Scientist: The target is a cyanobacterial HTH cro/C1-type domain-containing protein.

Target sequence: MTLTFDQTKYSQLLMETLPQVIDSEREYERLLAVVEQLHFKSDRTPEEKKLYQLLVTLVELYETEHYPMPEAAPHEILQHIMASSGTRQADLIGILGSSGVVSEVVNGKRAISKSQAKVLADRFKVSPDLFL

Starting nanobody, numbered sequentially along the chain: QVQLQESGGGLVQAGGSLRLSCAASGSLFFRSDMGWYRQAPGKQRELLASITVAGRTYYADSVKDRFTISRDNAKNTVYLQINSLKPEDTAVYYCNSFRILSNGGAEMYWGQGTQVTVSS

Structure prediction before any mutation:
Amino acid sequence: MTLTFDQTKYSQLLMETLPQVIDSEREYERLLAVVEQLHFKSDRTPEEKKLYQLLVTLVELYETEHYPMPEAAPHEILQHIMASSGTRQADLIGILGSSGVVSEVVNGKRAISKSQAKVLADRFKVSPDLFL
Amino acid sequence: QVQLQESGGGLVQAGGSLRLSCAASGSLFFRSDMGWYRQAPGKQRELLASITVAGRTYYADSVKDRFTISRDNAKNTVYLQINSLKPEDTAVYYCNSFRILSNGGAEMYWGQGTQVTVSS
């Protein structure tokens, strides 16, 4: 059986949720609660998946404007991405340089170059600015 | 607001154990990878362990087999069990959260840290 996207069902979800660009903490909390409900729903419909993606985008916009991240070093960001993706330093040899260069970059003893940042961004599908 | 609060640190004798907790308040625990770092005086912060939203774990070689990370999504809490402690494990231990945003950026939040001191 194939579930297809139903615009009428999606329109009803939008009417019930009333998503907007978030300009208050109260609205942020309201829409975040809907995100959490959809996140844990086991059998999301195609329409609910679409709504979830929309709401995450709106919530993230508010968060990036109103909850600035504490500063993190580029090598700490790289370490976390490697850990979450199962990437070992050995997997970056030849991509970033020799094993010594990789070790120094990963441990923050050598700055990540612009060319290395682009390679990492392409591999991990992130912005190269994370590494600079 | 997202806030991370570590607890469970303290003074312990070498060979002992502690269980660190990190309670998340606010918005995004359910969508974030969680991690534990430590920082000894005069040293850079060191990633020790992480656990993804899906439950995949990572451990640094320096703590492999001694440390265990876990998460309880119902309580918005991540734990680090630290066993067989050595004086060189003395540091401030930081919880963090991390996720990649849909625009390709990232969010990384840090707790205030909890002191672990291992005496001989």

Colleague: All structures and outcomes here come from computation, not experiment.

Scientist: Does the binder gain or lose affinity with Arg56Ser + Met108Phe?

Colleague: Neither, in the prediction, so the starting design remains the incumbent, our best so far. In CDR3, Phe108 keeps methionine's contacts with target Ala72, Ile77 and His80 and adds Met69. In CDR2, Arg56 only grazes the target, so serine has little to lose.

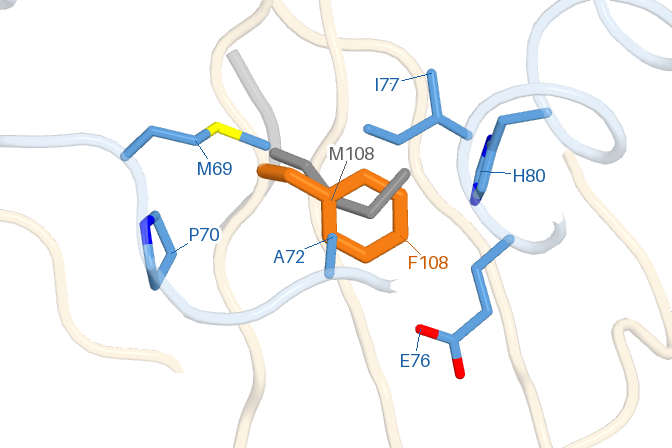
Met108Phe near target Met69, Ala72, Ile77 and His80, with the old side chain gray, the new one orange and target residues blue. Only one of the repeated predictions is pictured each time, with dashes for its possible hydrogen bonds; the text follows the consensus of the predictions, so the two can differ.

Scientist: Does Ser27Val + Leu101Tyr tighten or loosen the modelled complex?

Colleague: It loosens it. Ser27 in CDR1 hydrogen-bonds to target Tyr28 and Glu63, which valine's side chain cannot do. That loss may outweigh Tyr101 in CDR3 extending its reach from target Glu60 to Thr64.

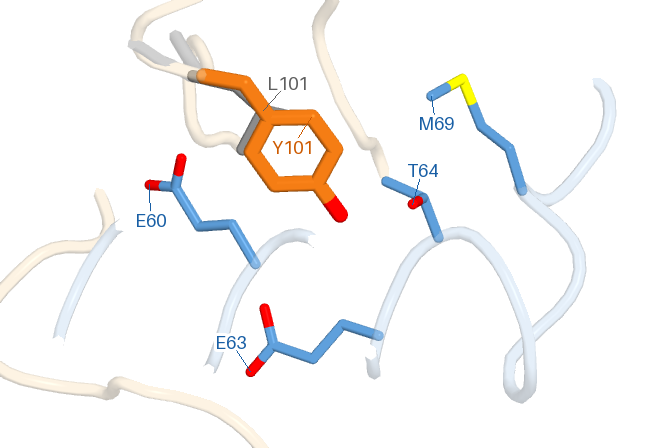
Leu101Tyr beside target Glu60, Glu63 and Thr64.

Scientist: Which way does binding move with Thr52Ser + Ala106Trp?

Colleague: Downward, by prediction. Shortening Thr52 in CDR2 costs its contact with target Ser84. Trp106 in CDR3 adds target Ala72 and Ile77 to Leu130, but covering more surface doesn't rescue the pair.

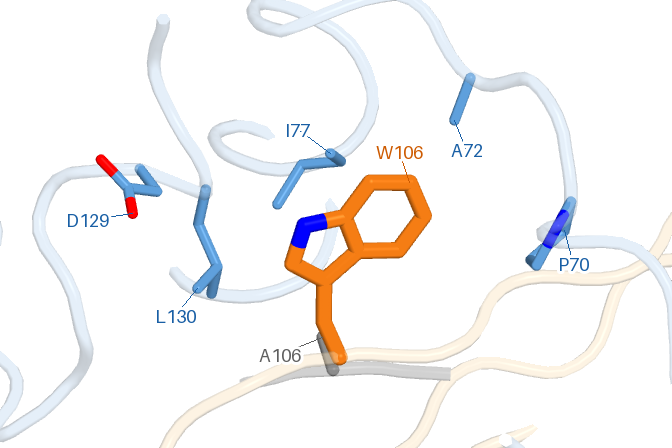
Ala106Trp with target Ala72, Ile77 and Leu130.

Scientist: Suppose we introduce Asp33Gln + Phe98Gln + Glu107Val + Tyr109Val. What happens?

Colleague: Predicted binding decreases. Both glutamines hydrogen-bond to target His80, but CDR3 position 98 gives up phenylalanine's packing against target Ile77 and Ile81, and Val107 makes no lasting contact. Trading hydrophobic packing for polar bonds may be the cost.

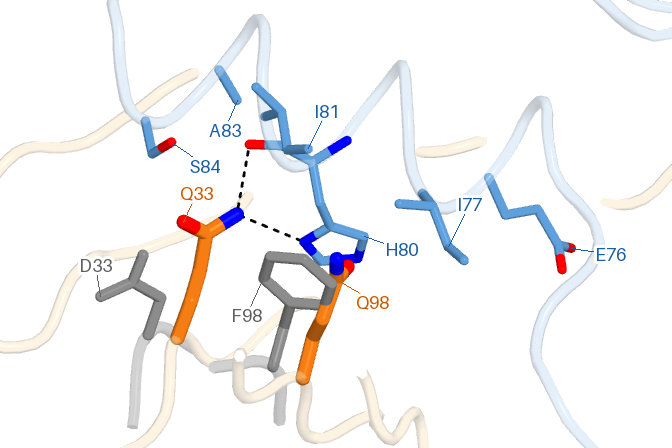
Phe98Gln and Asp33Gln around target Ile77, His80 and Ile81.

Scientist: Were the binder to carry Tyr58Trp + Ala106Val, how would it fare?

Colleague: Likely better, and it becomes the incumbent. Trp58 in CDR2 still rests on target Ala83, and Val106 on Leu130, perhaps more snugly. Binder Arg56 gains a hydrogen bond to the Ala83 backbone and framework Leu47 reaches target His80, though some packing on target Ile77 and Ile81 goes. Neither replacement can be credited alone.

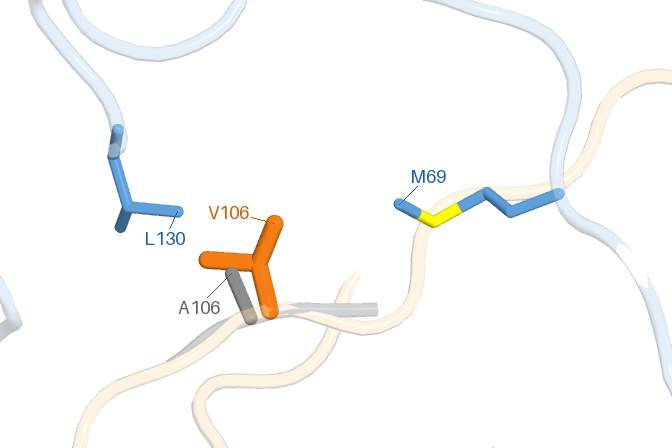
Ala106Val near target Met69 and Leu130.

Scientist: Is affinity gained or lost with Phe98Leu + Gly104Tyr?

Colleague: No real change is predicted, so the incumbent stays. Leu98 preserves the packing against target His80 and Ile81, suggesting that a ring is dispensable there. Tyr104 in CDR3 keeps the backbone hydrogen bond to target Ser127 and adds contacts with Lys125 and Val126, to no net benefit.

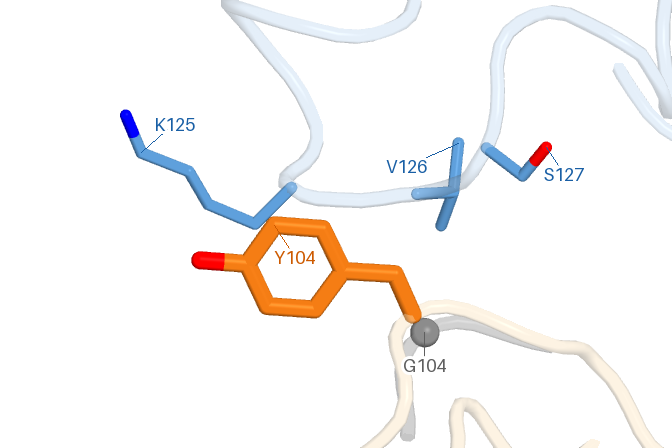
Gly104Tyr alongside target Lys125, Val126 and Ser127.

Scientist: In the model, does Leu28Ile + Tyr109Trp tighten or loosen the complex?

Colleague: Neither, and the incumbent stands. Trp109 in CDR3 spreads across target Tyr67 through Pro70 but loses tyrosine's hydrogen bond to the Tyr67 backbone, plausibly an even trade. Binder position 28 hardly engages the target with either side chain.

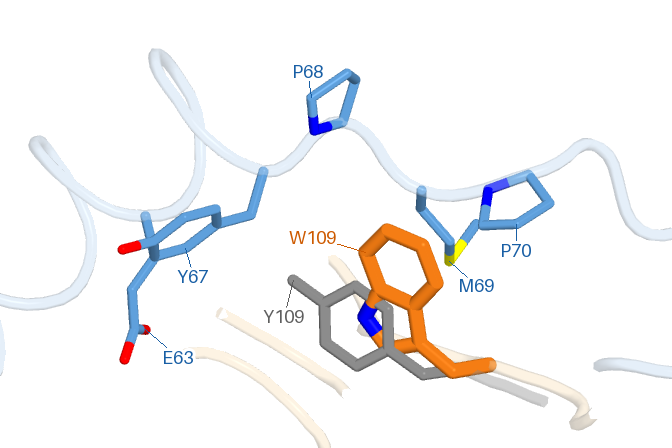
Tyr109Trp against target Tyr67, Pro68, Met69 and Pro70.

Scientist: Where does Gly105Lys + Tyr109Asp take binding?

Colleague: Downward, in the computation. Asp109 abandons the ring's packing on target Tyr67 and Met69, along with the hydrogen bond, and puts negative charge near an acidic surface. Lys105 in CDR3, like the glycine, only brushes target Leu130, offering little compensation.

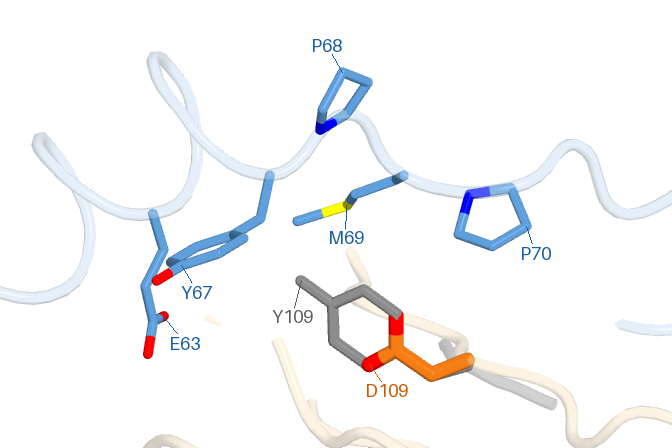
Tyr109Asp near target Glu63, Tyr67 and Met69.

Scientist: What happens with Phe98Gln + Leu101Val + Glu107Lys + Met108Leu?

Colleague: Predicted binding falls sharply, and the binder cannot be placed reliably, so there are no new contacts to read. Lys107 might seem to suit target Glu63, but the residues packing on target Glu60, His80 and Ile81 all change at once. Gln98 features in both this loss and an earlier one, which makes it a suspect.

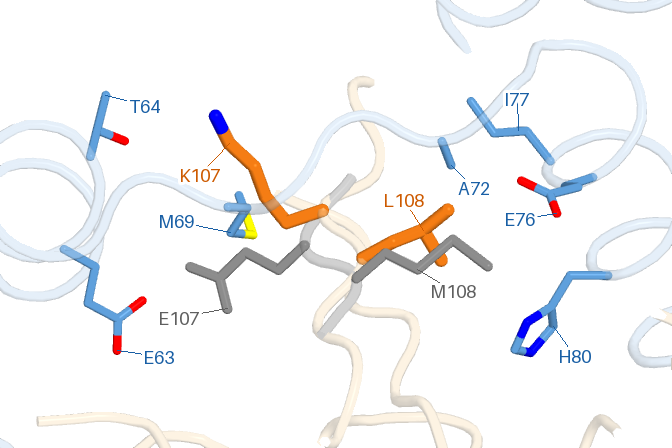
Met108Leu and Glu107Lys with target Glu63, Ile77 and His80.

Scientist: How would Phe98Leu + Gly105Phe + Glu107Leu + Met108Phe fare?

Colleague: Likely better, making it the incumbent. Phe105 gives a former glycine position a ring that lies on target Thr64 and Tyr67. Leu107 removes a negative charge beside target Glu63 and packs against it and Tyr67. Phe108 reaches target Ala72 and Ile77 as well as His80, and Leu98 holds its contacts. Those last two appeared in neutral steps, hinting that 105 and 107 matter, though nothing isolates them.

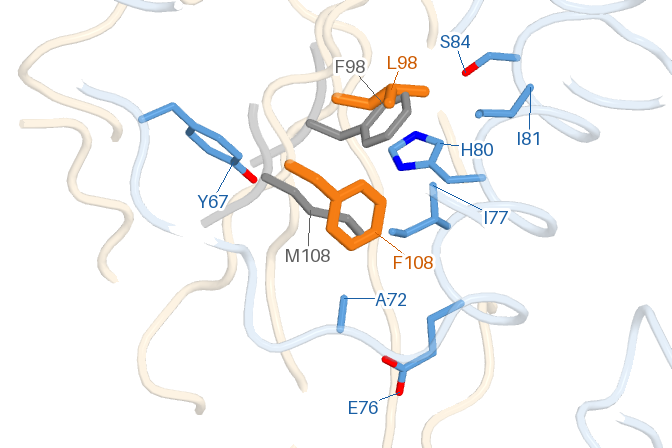
Met108Phe and Phe98Leu among target Ala72, Ile77, His80 and Ile81.

Scientist: Does Gly26Ala + Ser27Ala + Gly35Ser + Asn96Arg gain or lose affinity?

Colleague: It is predicted to lose a great deal. Arg96, at the base of CDR3, swaps a hydrogen bond to target His80 for a salt bridge with Glu76, while binder Tyr37 stops packing on Glu76. Ser35 now touches His80, so crowding is possible. Ala26 grazes the target and Ala27 contacts its Tyr28 and Leu32, but binder Leu28 loses hold of target Leu32 and Val35.

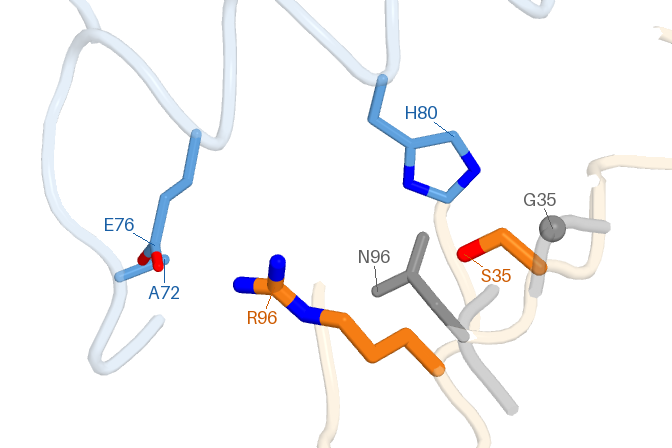
Asn96Arg and Gly35Ser near target Glu76 and His80.

Scientist: Is the modelled complex tighter or looser with Leu28Ile + Arg56Tyr + Leu101Gln + Phe105Tyr?

Colleague: Looser. Gln101 gains hydrogen bonds to target Glu63 and Thr64, but the other three shed contacts. Ile28 lacks leucine's packing on target Leu32 and Val35, Tyr56 loses arginine's bonds to the backbone of target Ala83 and Ser84, and Tyr105 lets go of target Tyr67.

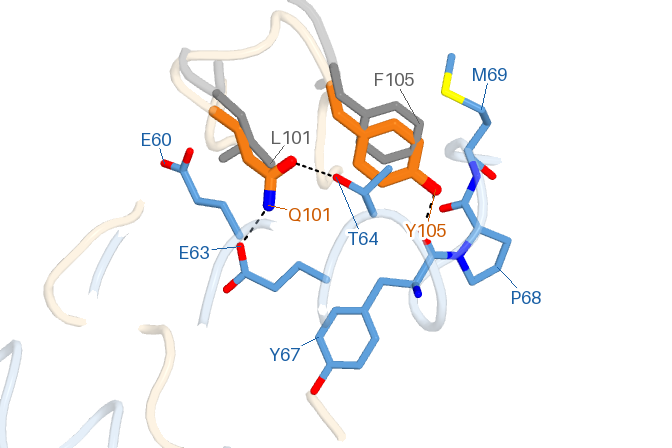
Phe105Tyr and Leu101Gln with target Glu63, Thr64 and Tyr67.

Scientist: Which direction does binding move with Arg99Leu + Leu101Asn?

Colleague: Upward, by prediction, and this becomes the incumbent. Where Leu101 merely rests on target Glu60, asparagine also hydrogen-bonds to its backbone and to Glu63 and Thr64. A short polar side chain seems to suit that patch. Leu99 in CDR3 surrenders salt bridges with Glu60 and Glu63 and makes no lasting contact, so the contacts don't show whether it helps or is merely tolerated.

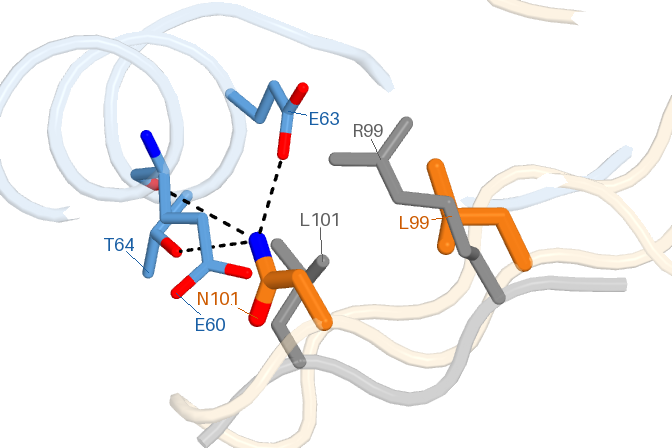
Leu101Asn and Arg99Leu beside target Glu60, Glu63 and Thr64.

Scientist: Suppose we introduce Arg31Leu + Asn101Gln + Gly104Pro + Phe108Gly. What follows?

Colleague: Predicted binding drops steeply, with no dependable placement of the binder. Leucine cannot form the salt bridges that Arg31 in CDR1 makes with target Glu60 and Glu63, and glycine removes the ring packed against target Pro70, Ala72, Ile77 and His80. Gln101 lengthens a well-connected side chain, and proline may distort CDR3. Any of these could contribute.

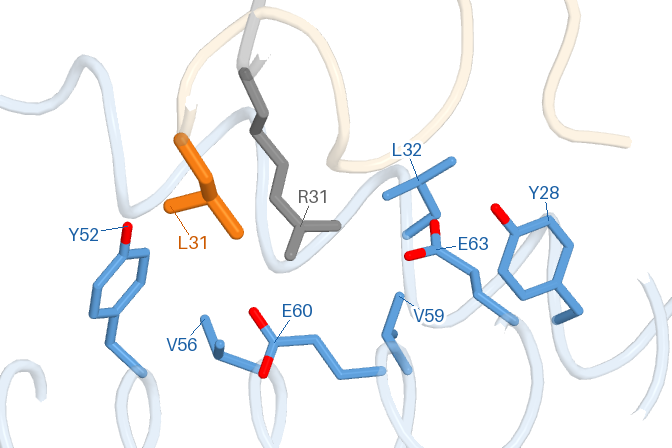
Arg31Leu near target Leu32, Glu60 and Glu63.

Scientist: How would the binder fare with Met34Phe + Leu99Arg + Phe105Tyr + Phe108Met?

Colleague: Likely far worse, although Arg99 regains a salt bridge with target Glu63. Tyr105 retains only Thr64, losing Glu63 and Tyr67, and Met108 loses target Ala72 and His80. Phe34 scarcely meets the target, so any effect is probably within the nanobody. The thinner CDR3 packing is a plausible cause.

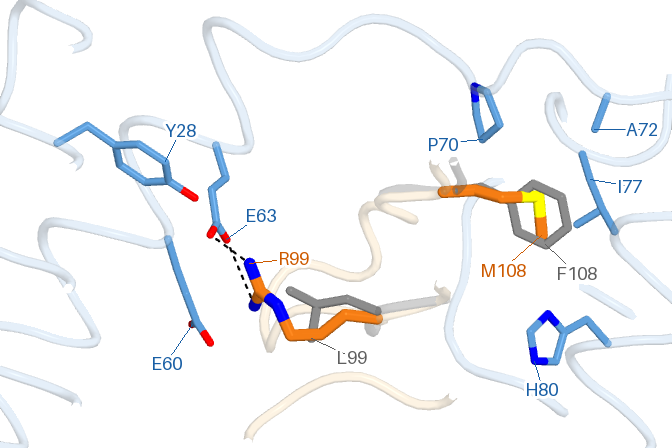
Phe108Met and Leu99Arg with target Glu63, Ala72, Ile77 and His80.

Scientist: Does Phe30Gly + Asp33Ile gain or lose affinity?

Colleague: A large loss is predicted, and no reliable complex emerges. Phe30 in CDR1 lies along a target helix, against Leu32, Val35, Glu36, His39 and Phe40, and glycine has no side chain to fill that space. Isoleucine also cannot reproduce the hydrogen bond from binder Asp33 to target Ser84.

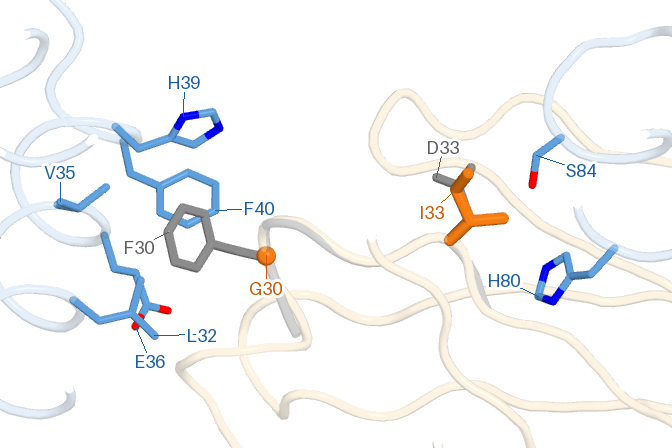
Phe30Gly and Asp33Ile laid onto the earlier design's pose, with target Leu32, Val35, His39, Phe40 and Ser84.

Scientist: Which design comes out best overall?

Colleague: The incumbent carrying Tyr58Trp + Phe98Leu + Arg99Leu + Leu101Asn + Gly105Phe + Ala106Val + Glu107Leu + Met108Phe. It is predicted to bind far better than the start, with a confidently modelled interface.

Its sequence is: QVQLQESGGGLVQAGGSLRLSCAASGSLFFRSDMGWYRQAPGKQRELLASITVAGRTWYADSVKDRFTISRDNAKNTVYLQINSLKPEDTAVYYCNSLLINSNGFVLFYWGQGTQVTVSS

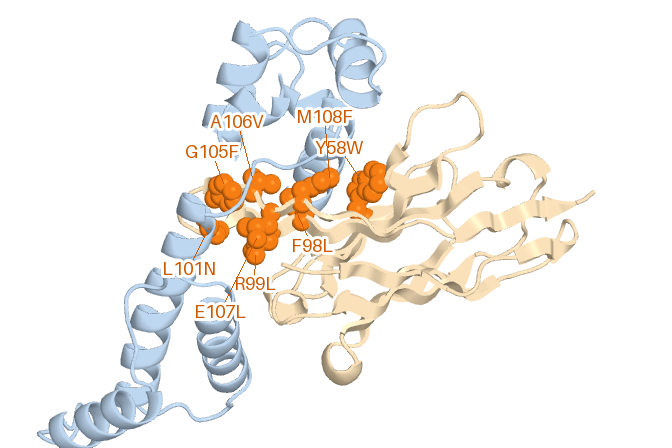
The whole final complex, with the target pale blue, the binder pale orange and side chains that differ from the start as orange spheres.

Scientist: What does this target want from a binder?

Colleague: The predictions favor hydrophobic packing around a few well-placed polar groups, though every step combines replacements, so individual roles are inferred. Binder Phe30 covers the target helix from Leu32 to Phe40, Phe105 and Leu107 pack around target Glu63 and Tyr67, and Phe108 sits against Pro70, Ala72, Ile77 and His80. Leucine at 98 and valine at 106 suffice for the target's Ile81 and Leu130, with Trp58 on Ala83.

For target Glu60, Glu63 and Thr64, the predictions favor binder Arg31 and the short amide of Asn101. Binder Asn96 supplies a hydrogen bond to target His80, and Asp33 and Arg56 bond around Ser84.

They argue against stripping the rings from binder positions 30 and 108, and against glutamine at 98, tyrosine at 105 or aspartate at 109. Nor do they reward every added salt bridge: arginine at 96 or 99 forms one in variants that fare far worse.